Designing a minibinder for the doublecortin domain of human oxygen-regulated protein 1

Target sequence: RSLVVFRNGDPKTRRAVLLSRRVTQSFEAFLQHLTEVMQRPVVKLYATDGRRVPSLQAVILSSGAVVAAGREPFKPGNYD

Starting binder sequence: NFEGVDMDKILKELSEIVEKEPPLLRRLGRALIKFIRDNSKLILQGKKVTKKADGLTFTAYIKERLMTLMAEVTNEKGETLVAVMALN

Here is the predicted structure of the unmutated complex.
């Protein structure tokens, strides 16, 4: 599946992430990978409407877009 | 050296994903997959491989602590256009 990852507070910073279907990694490991992709700390994910995405299952069931954040709160924006 | 990483399966799954993308992402994804395939032996030996072509930089390696194939295509400004995270 492909996933679009936005930087929280900066909808222009987006990354296309291609995910294999093997799902053996923890959510923490997934956030570590996103930290490398986004080149800044990623400790939580939000849906584009600001709801928390708390797990890999929630990412898989998502619309294919998430907002990557550090410790800061969700920042509304045009994430599309 | 990276036991448990099935590169052929990963590349097949990535190809299926890429072929469903819009033209620009599809073109970039195909190029990245070819780069990974052409360098699979080095990547599986634990090498980080880099190639520059047409103003783009291709990078691929296995993240050893997580046994995950990481790859990306970056433009001249350092912006990542496509990233691969193949969860093993």
């Amino acid at each position: 599946r492909s996933l679009v990852v936005f930087r929280n507070g900066d909808p222009k910073t987006r990354r296309a992430v291609l995910l294999s279907r093997r799902v053996t990694q923890s959510f923490e490991a997934f956030l570590q990978h996103l930290t490398e992709v986004m080149q800044r700390p990623v400790v939580k994910l939000y849906a584009t409407d600001g709801r928390r995405v708390p797990s890999l299952q929630a990412v898989i069931l998502s619309s294919g877009a998430v907002v990557a954040a550090g410790r800061e709160p969700f920042k509304p924006g045009n994430y599309d | 050296n990276f036991e448990g990483v099935d590169m052929d399966k990963i590349l097949k799954e990535l190809s299926e994903i890429v072929e469903k993308e819009p033209p620009l992402l599809r073109r970039l994804g195909r190029a990245l997959i070819k780069f990974i395939r052409d360098n699979s032996k080095l990547i599986l030996q634990g090498k980080k491989v880099t190639k520059k072509a047409d103003g783009l930089t291709f990078t691929a390696y296995i993240k050893e602590r997580l046994m995950t194939l990481m790859a990306e295509v970056t433009n001249e400004k350092g912006e990542t256009l496509v990233a691969v995270m193949a969860l093993n």

All structures and outcomes here are computed rather than measured, so read every effect on binding as a prediction.

1. Problem: What does Y61N+L66Y+N88Y do, changing the binder's strand 2 and two loop positions? Solution: The modelled interface improves, and this mutant becomes the incumbent. Y66 keeps leucine's contact with target A29 and trades H33 for packing and a hydrogen bond with Q32. Binder positions 61 and 88 lose their hydrogen bonds to target E36 and T24. The new bond may compensate, but no single mutation can be credited.

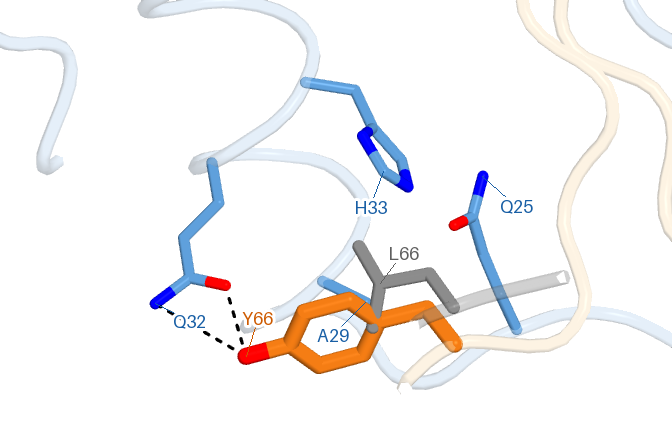
L66Y beside target Q25, A29, Q32 and H33, with the old side chain gray, the new one orange and target residues blue. The close-ups each come from a single predicted structure, whose polar contacts are dashed; some don't hold up in repeat predictions, and the text doesn't count them.

2. Problem: How does I10E fare in the binder's helix 1? Solution: It ranks about the same, and the incumbent stays. Isoleucine rests against target R22, whereas glutamate forms a salt bridge with it and a hydrogen bond to S20. The cost of stripping water from a charged group may cancel these gains.

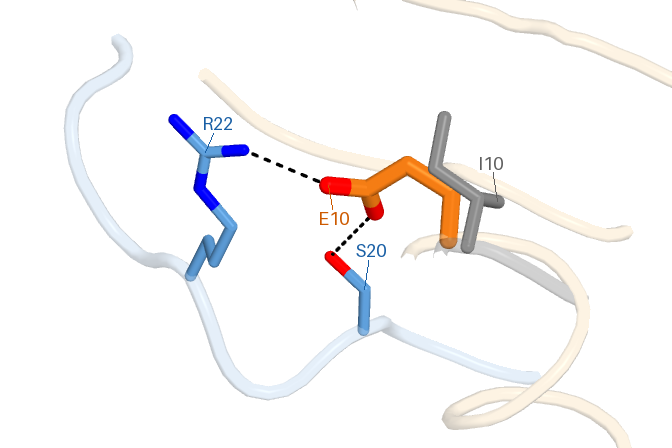
I10E with target S20 and R22.

3. Problem: What follows from E16D+I17N+Y66L, in helix 1 and a loop? Solution: The mutant ranks far worse and is dropped. In the incumbent, E16 forms a salt bridge with target R21, I17 touches target R1 and S2, and Y66 bonds to target Q32. The mutant has no reliable placement. Since the starting binder accommodates L66, suspicion falls more on the helix mutations.

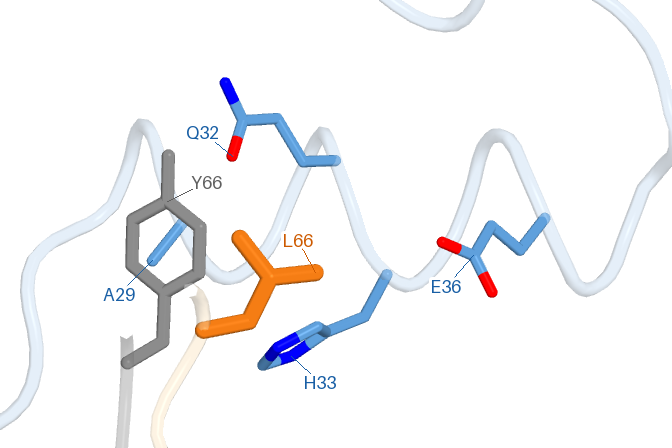
Y66L near target A29, Q32, H33 and E36.

4. Problem: And E21S+T68Y+T80Q, in a loop and strands 3 and 4? Solution: The calculation strongly disfavors it. The incumbent's E21 hydrogen-bonds to target S2, its T68 bonds to target Q25 and H33, and its T80 lies against target R15 and V37. Larger replacements for the threonines might crowd the interface, but the mutant's position is too uncertain to tell.

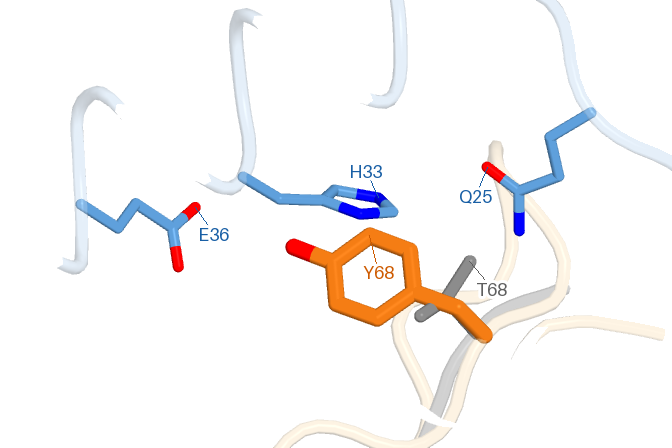
T68Y with target Q25, H33 and E36.

5. Problem: What is the effect of K63V in strand 2? Solution: The modelled interaction gets slightly weaker, so lysine stays. It lies along target H33 and forms a salt bridge with E36, while the short, neutral valine only grazes H33. Reach and positive charge appear to offer a modest benefit here.

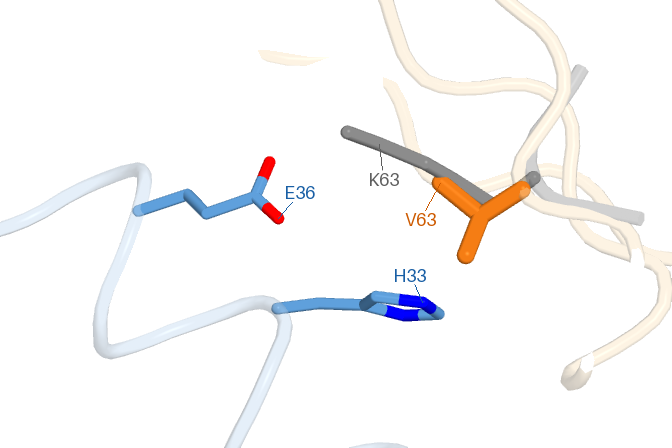
K63V beside target H33 and E36.

6. Problem: What happens with V82T in strand 4? Solution: The modelled interface improves greatly, giving a new incumbent. Valine leans on target L18; threonine makes backbone hydrogen bonds with target A16 and L18 and touches V37. The binder shifts, so T82 holds the pairing that A83 has in the starting design, and binder V84 pairs with target L18 and S20. Threonine keeps valine's strand-friendly branched shape but swaps a methyl for a hydroxyl. The gain plausibly comes from the new strand alignment, though the contacts do not show why threonine promotes it.

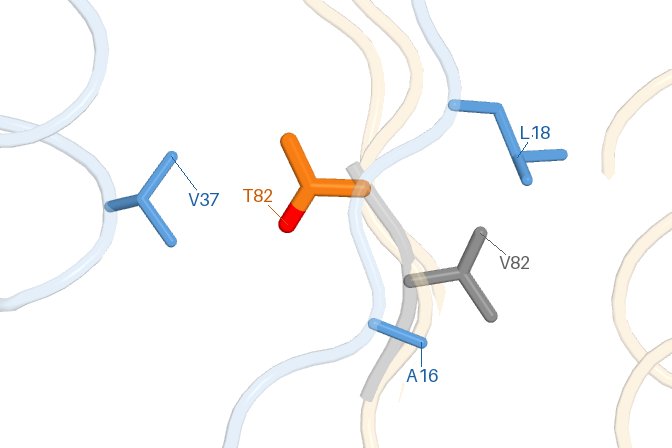
V82T with target A16, L18 and V37.

7. Problem: Where does T68Y+M85N+Y88E rank, altering strands 3 and 4 and the binder's tail? Solution: Far worse, with no dependable model of the complex. At stake are T68's hydrogen bond to target H33, M85's packing against target S20, and Y88's backbone bond to target R22. T68Y has now appeared in two poor mutants, but never alone.

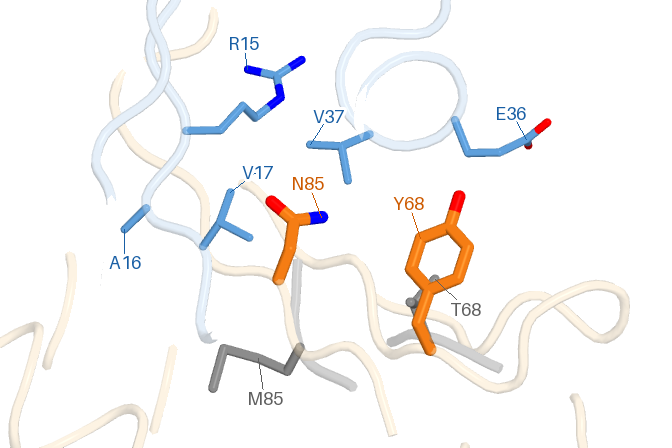
M85N and T68Y near target R15, A16, V17, E36 and V37, with the old binder laid onto the new pose.

8. Problem: How does the calculation treat Y66I+A83Y+M85I, in a loop and strand 4? Solution: The set is predicted to be very harmful. Beforehand, Y66 covers target A29, Q32 and H33, A83 skims target L18, and M85 meets target S20. No trustworthy arrangement emerges afterward. A large ring in place of alanine could disturb the pairing strand, although the other mutations may share the blame.

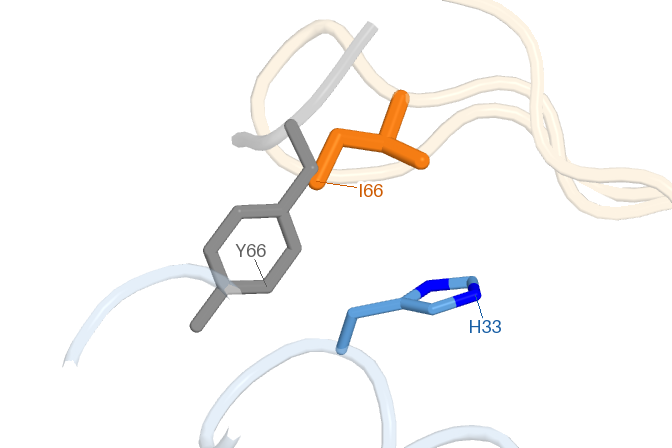
Y66I and target H33, with the old binder superimposed on the new pose.

9. Problem: What comes of K63I+T80D+M85L, in strands 2 and 4? Solution: The modelled interface deteriorates slightly, and the incumbent holds. D80 keeps threonine's contact with target R15 and adds a salt bridge. However, I63 loses the bridge to target E36, and L85 only brushes target S20 and V23. One charge pair may roughly replace the other while packing suffers.

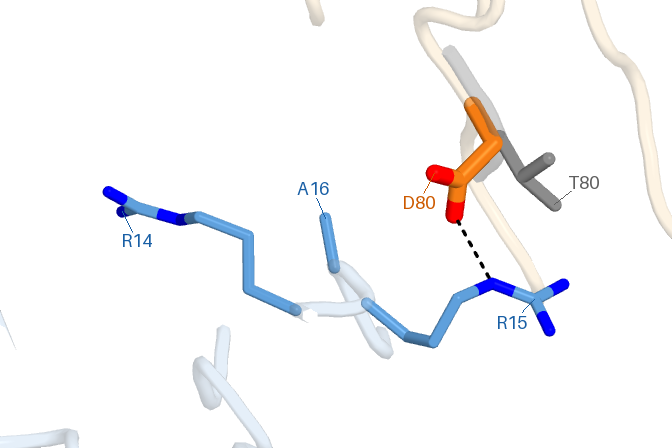
T80D beside target R14, R15 and A16.

10. Problem: What about T68I, alone in strand 3? Solution: It ranks worse and is set aside. Isoleucine packs against target V23 and H33 but cannot make threonine's hydrogen bond to H33. That bond seems more valuable than added nonpolar surface, though the contacts of binder helix 1 also rearrange.

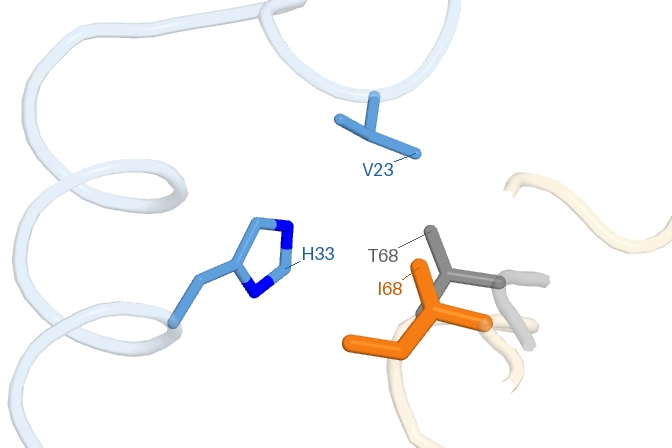
T68I with target V23 and H33.

11. Problem: How does E21N+Y66D+M85H do, at two loop positions and in strand 4? Solution: The modelled interaction gets much weaker, and the binder sits differently. N21 loses glutamate's contacts with target S2 and L18. D66 gives up the ring's packing and brings negative charge close to target E36. Position 85 leaves target S20 to pair with A16 and L18, the incumbent's partners for T82. Charge repulsion and a displaced strand are both plausible causes.

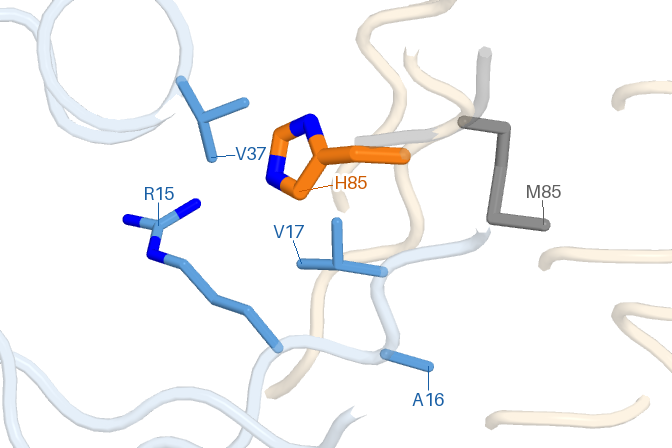
M85H near target R15, A16, V17 and V37, with the old binder overlaid on the new pose.

12. Problem: What does the loop mutation Y66H bring? Solution: It is predicted to be harmless but no real advance, so Y66 stays. Histidine retains tyrosine's packing on target A29 and H33, and exchanges packing on Q32 for a hydrogen bond. Either ring apparently suits this stretch of the target.

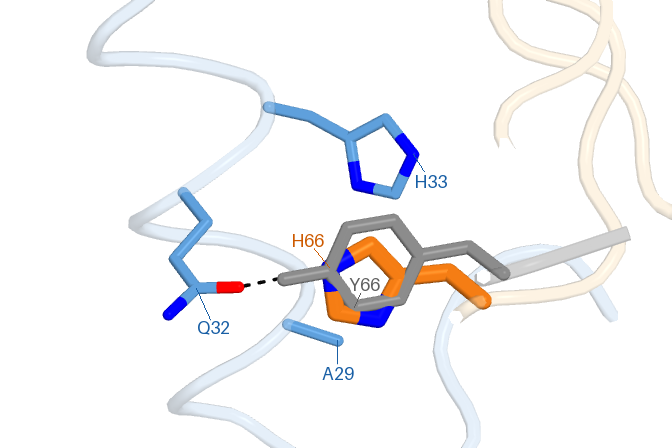
Y66H beside target A29, Q32 and H33.

13. Problem: Where does E13Y+K63H+V84K land, spanning helix 1 and strands 2 and 4? Solution: It is heavily disfavored by the calculation, which cannot place the binder reliably. The incumbent's E13 bonds to the backbone of target R21, its K63 pairs with target E36, and its V84 nestles among target L19, V23 and H33. A long, charged lysine in that largely nonpolar site is a likely problem, though it is not tested alone.

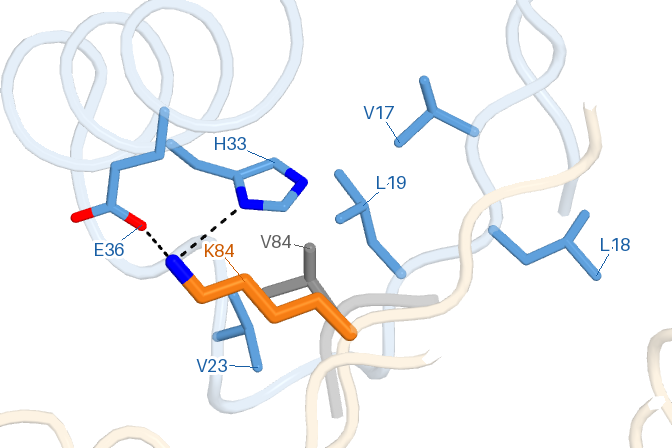
V84K with target V17, L18, L19, V23, H33 and E36.

14. Problem: What results from E21H+T68Q+L81F, in a loop and strands 3 and 4? Solution: The mutant ranks far worse. The original binder residues supply hydrogen bonds to target S2 and H33 and, through L81, packing against target A16 and L18. Bulkier replacements may fit poorly, but without a credible structure the cause stays open.

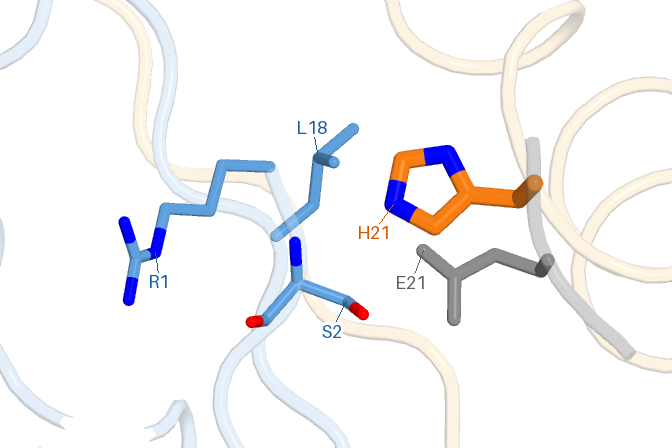
E21H near target R1, S2 and L18.

15. Problem: How does A86Y fare in strand 4? Solution: The modelled interface deteriorates, so alanine stays. Tyrosine keeps the backbone bond to target S20 and the packing on R22, adds a backbone bond to R22, and reaches V23 and T24. Meanwhile binder V84 loses contact with target V23. The ring may displace a more useful contact, but the contacts alone do not settle it.

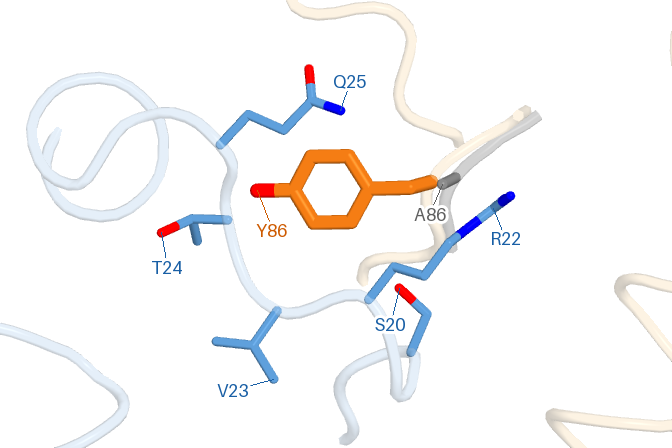
A86Y with target S20, R22, V23, T24 and Q25.

16. Problem: What does N61Y+Y66L+Y88N do, restoring the starting residues in strand 2 and two loop positions? Solution: The modelled interaction gets stronger, and the mutant becomes the incumbent. Where N61 has no lasting contact, Y61 packs against and hydrogen-bonds to target E36. L66 keeps target Q32 and H33 and trades A29 for E36, while N88 retains the backbone bond to target R22. Binder E72 also gains a salt bridge with target R15. The opposite mutations are favored in mutant 1, so their value depends on V82T, probably through the shifted pose.

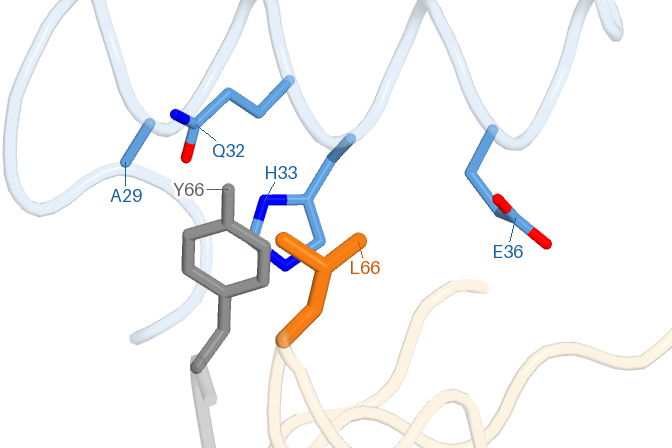
Y66L beside target A29, Q32, H33 and E36.

The best design overall is mutant 16. It differs from the start only by V82T, yet ranks far better, and its interface is predicted with confidence.

Final binder sequence: NFEGVDMDKILKELSEIVEKEPPLLRRLGRALIKFIRDNSKLILQGKKVTKKADGLTFTAYIKERLMTLMAEVTNEKGETLTAVMALN

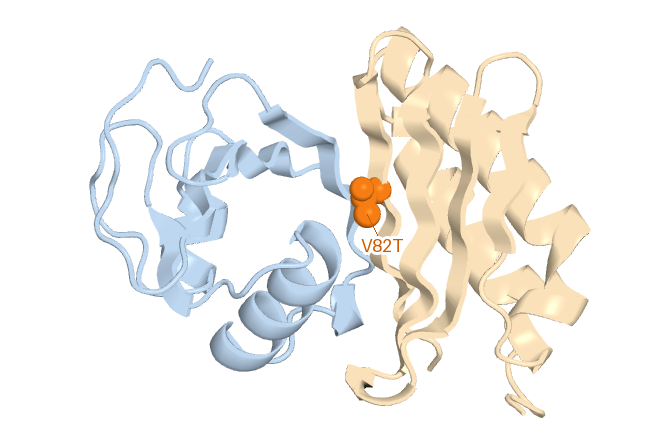
The whole final complex, with the target pale blue, the binder pale orange and the changed side chain, T82, as orange spheres.

What, then, does this target want? The predictions favor a binder strand whose backbone pairs with target A16, L18 and S20 through positions 80, 82, 84 and 86. Along it they favor threonine at 82, a compact nonpolar valine at 84 against target L19, V23 and H33, and small alanine over tyrosine at 86. Binder L81 and M85 add packing, though the evidence for these and V84 comes only from contacts and combined mutations.

Facing the target helix, the predictions favor a small hydrogen-bonding threonine at 68 for target H33, with lysine at 63 and, in the final pose, tyrosine at 61 for target E36. Binder position 66 accommodates leucine, tyrosine or histidine. At the edges, binder glutamates 21 and 72 meet target S2 and R15.

The calculation disfavors removing the hydroxyl at 68, as well as combinations that put charge at 84, an acid at 66, or bulk at 68 or 83. Extra contacts alone do not ensure a better prediction, and side chains deserve another look whenever the strand alignment moves.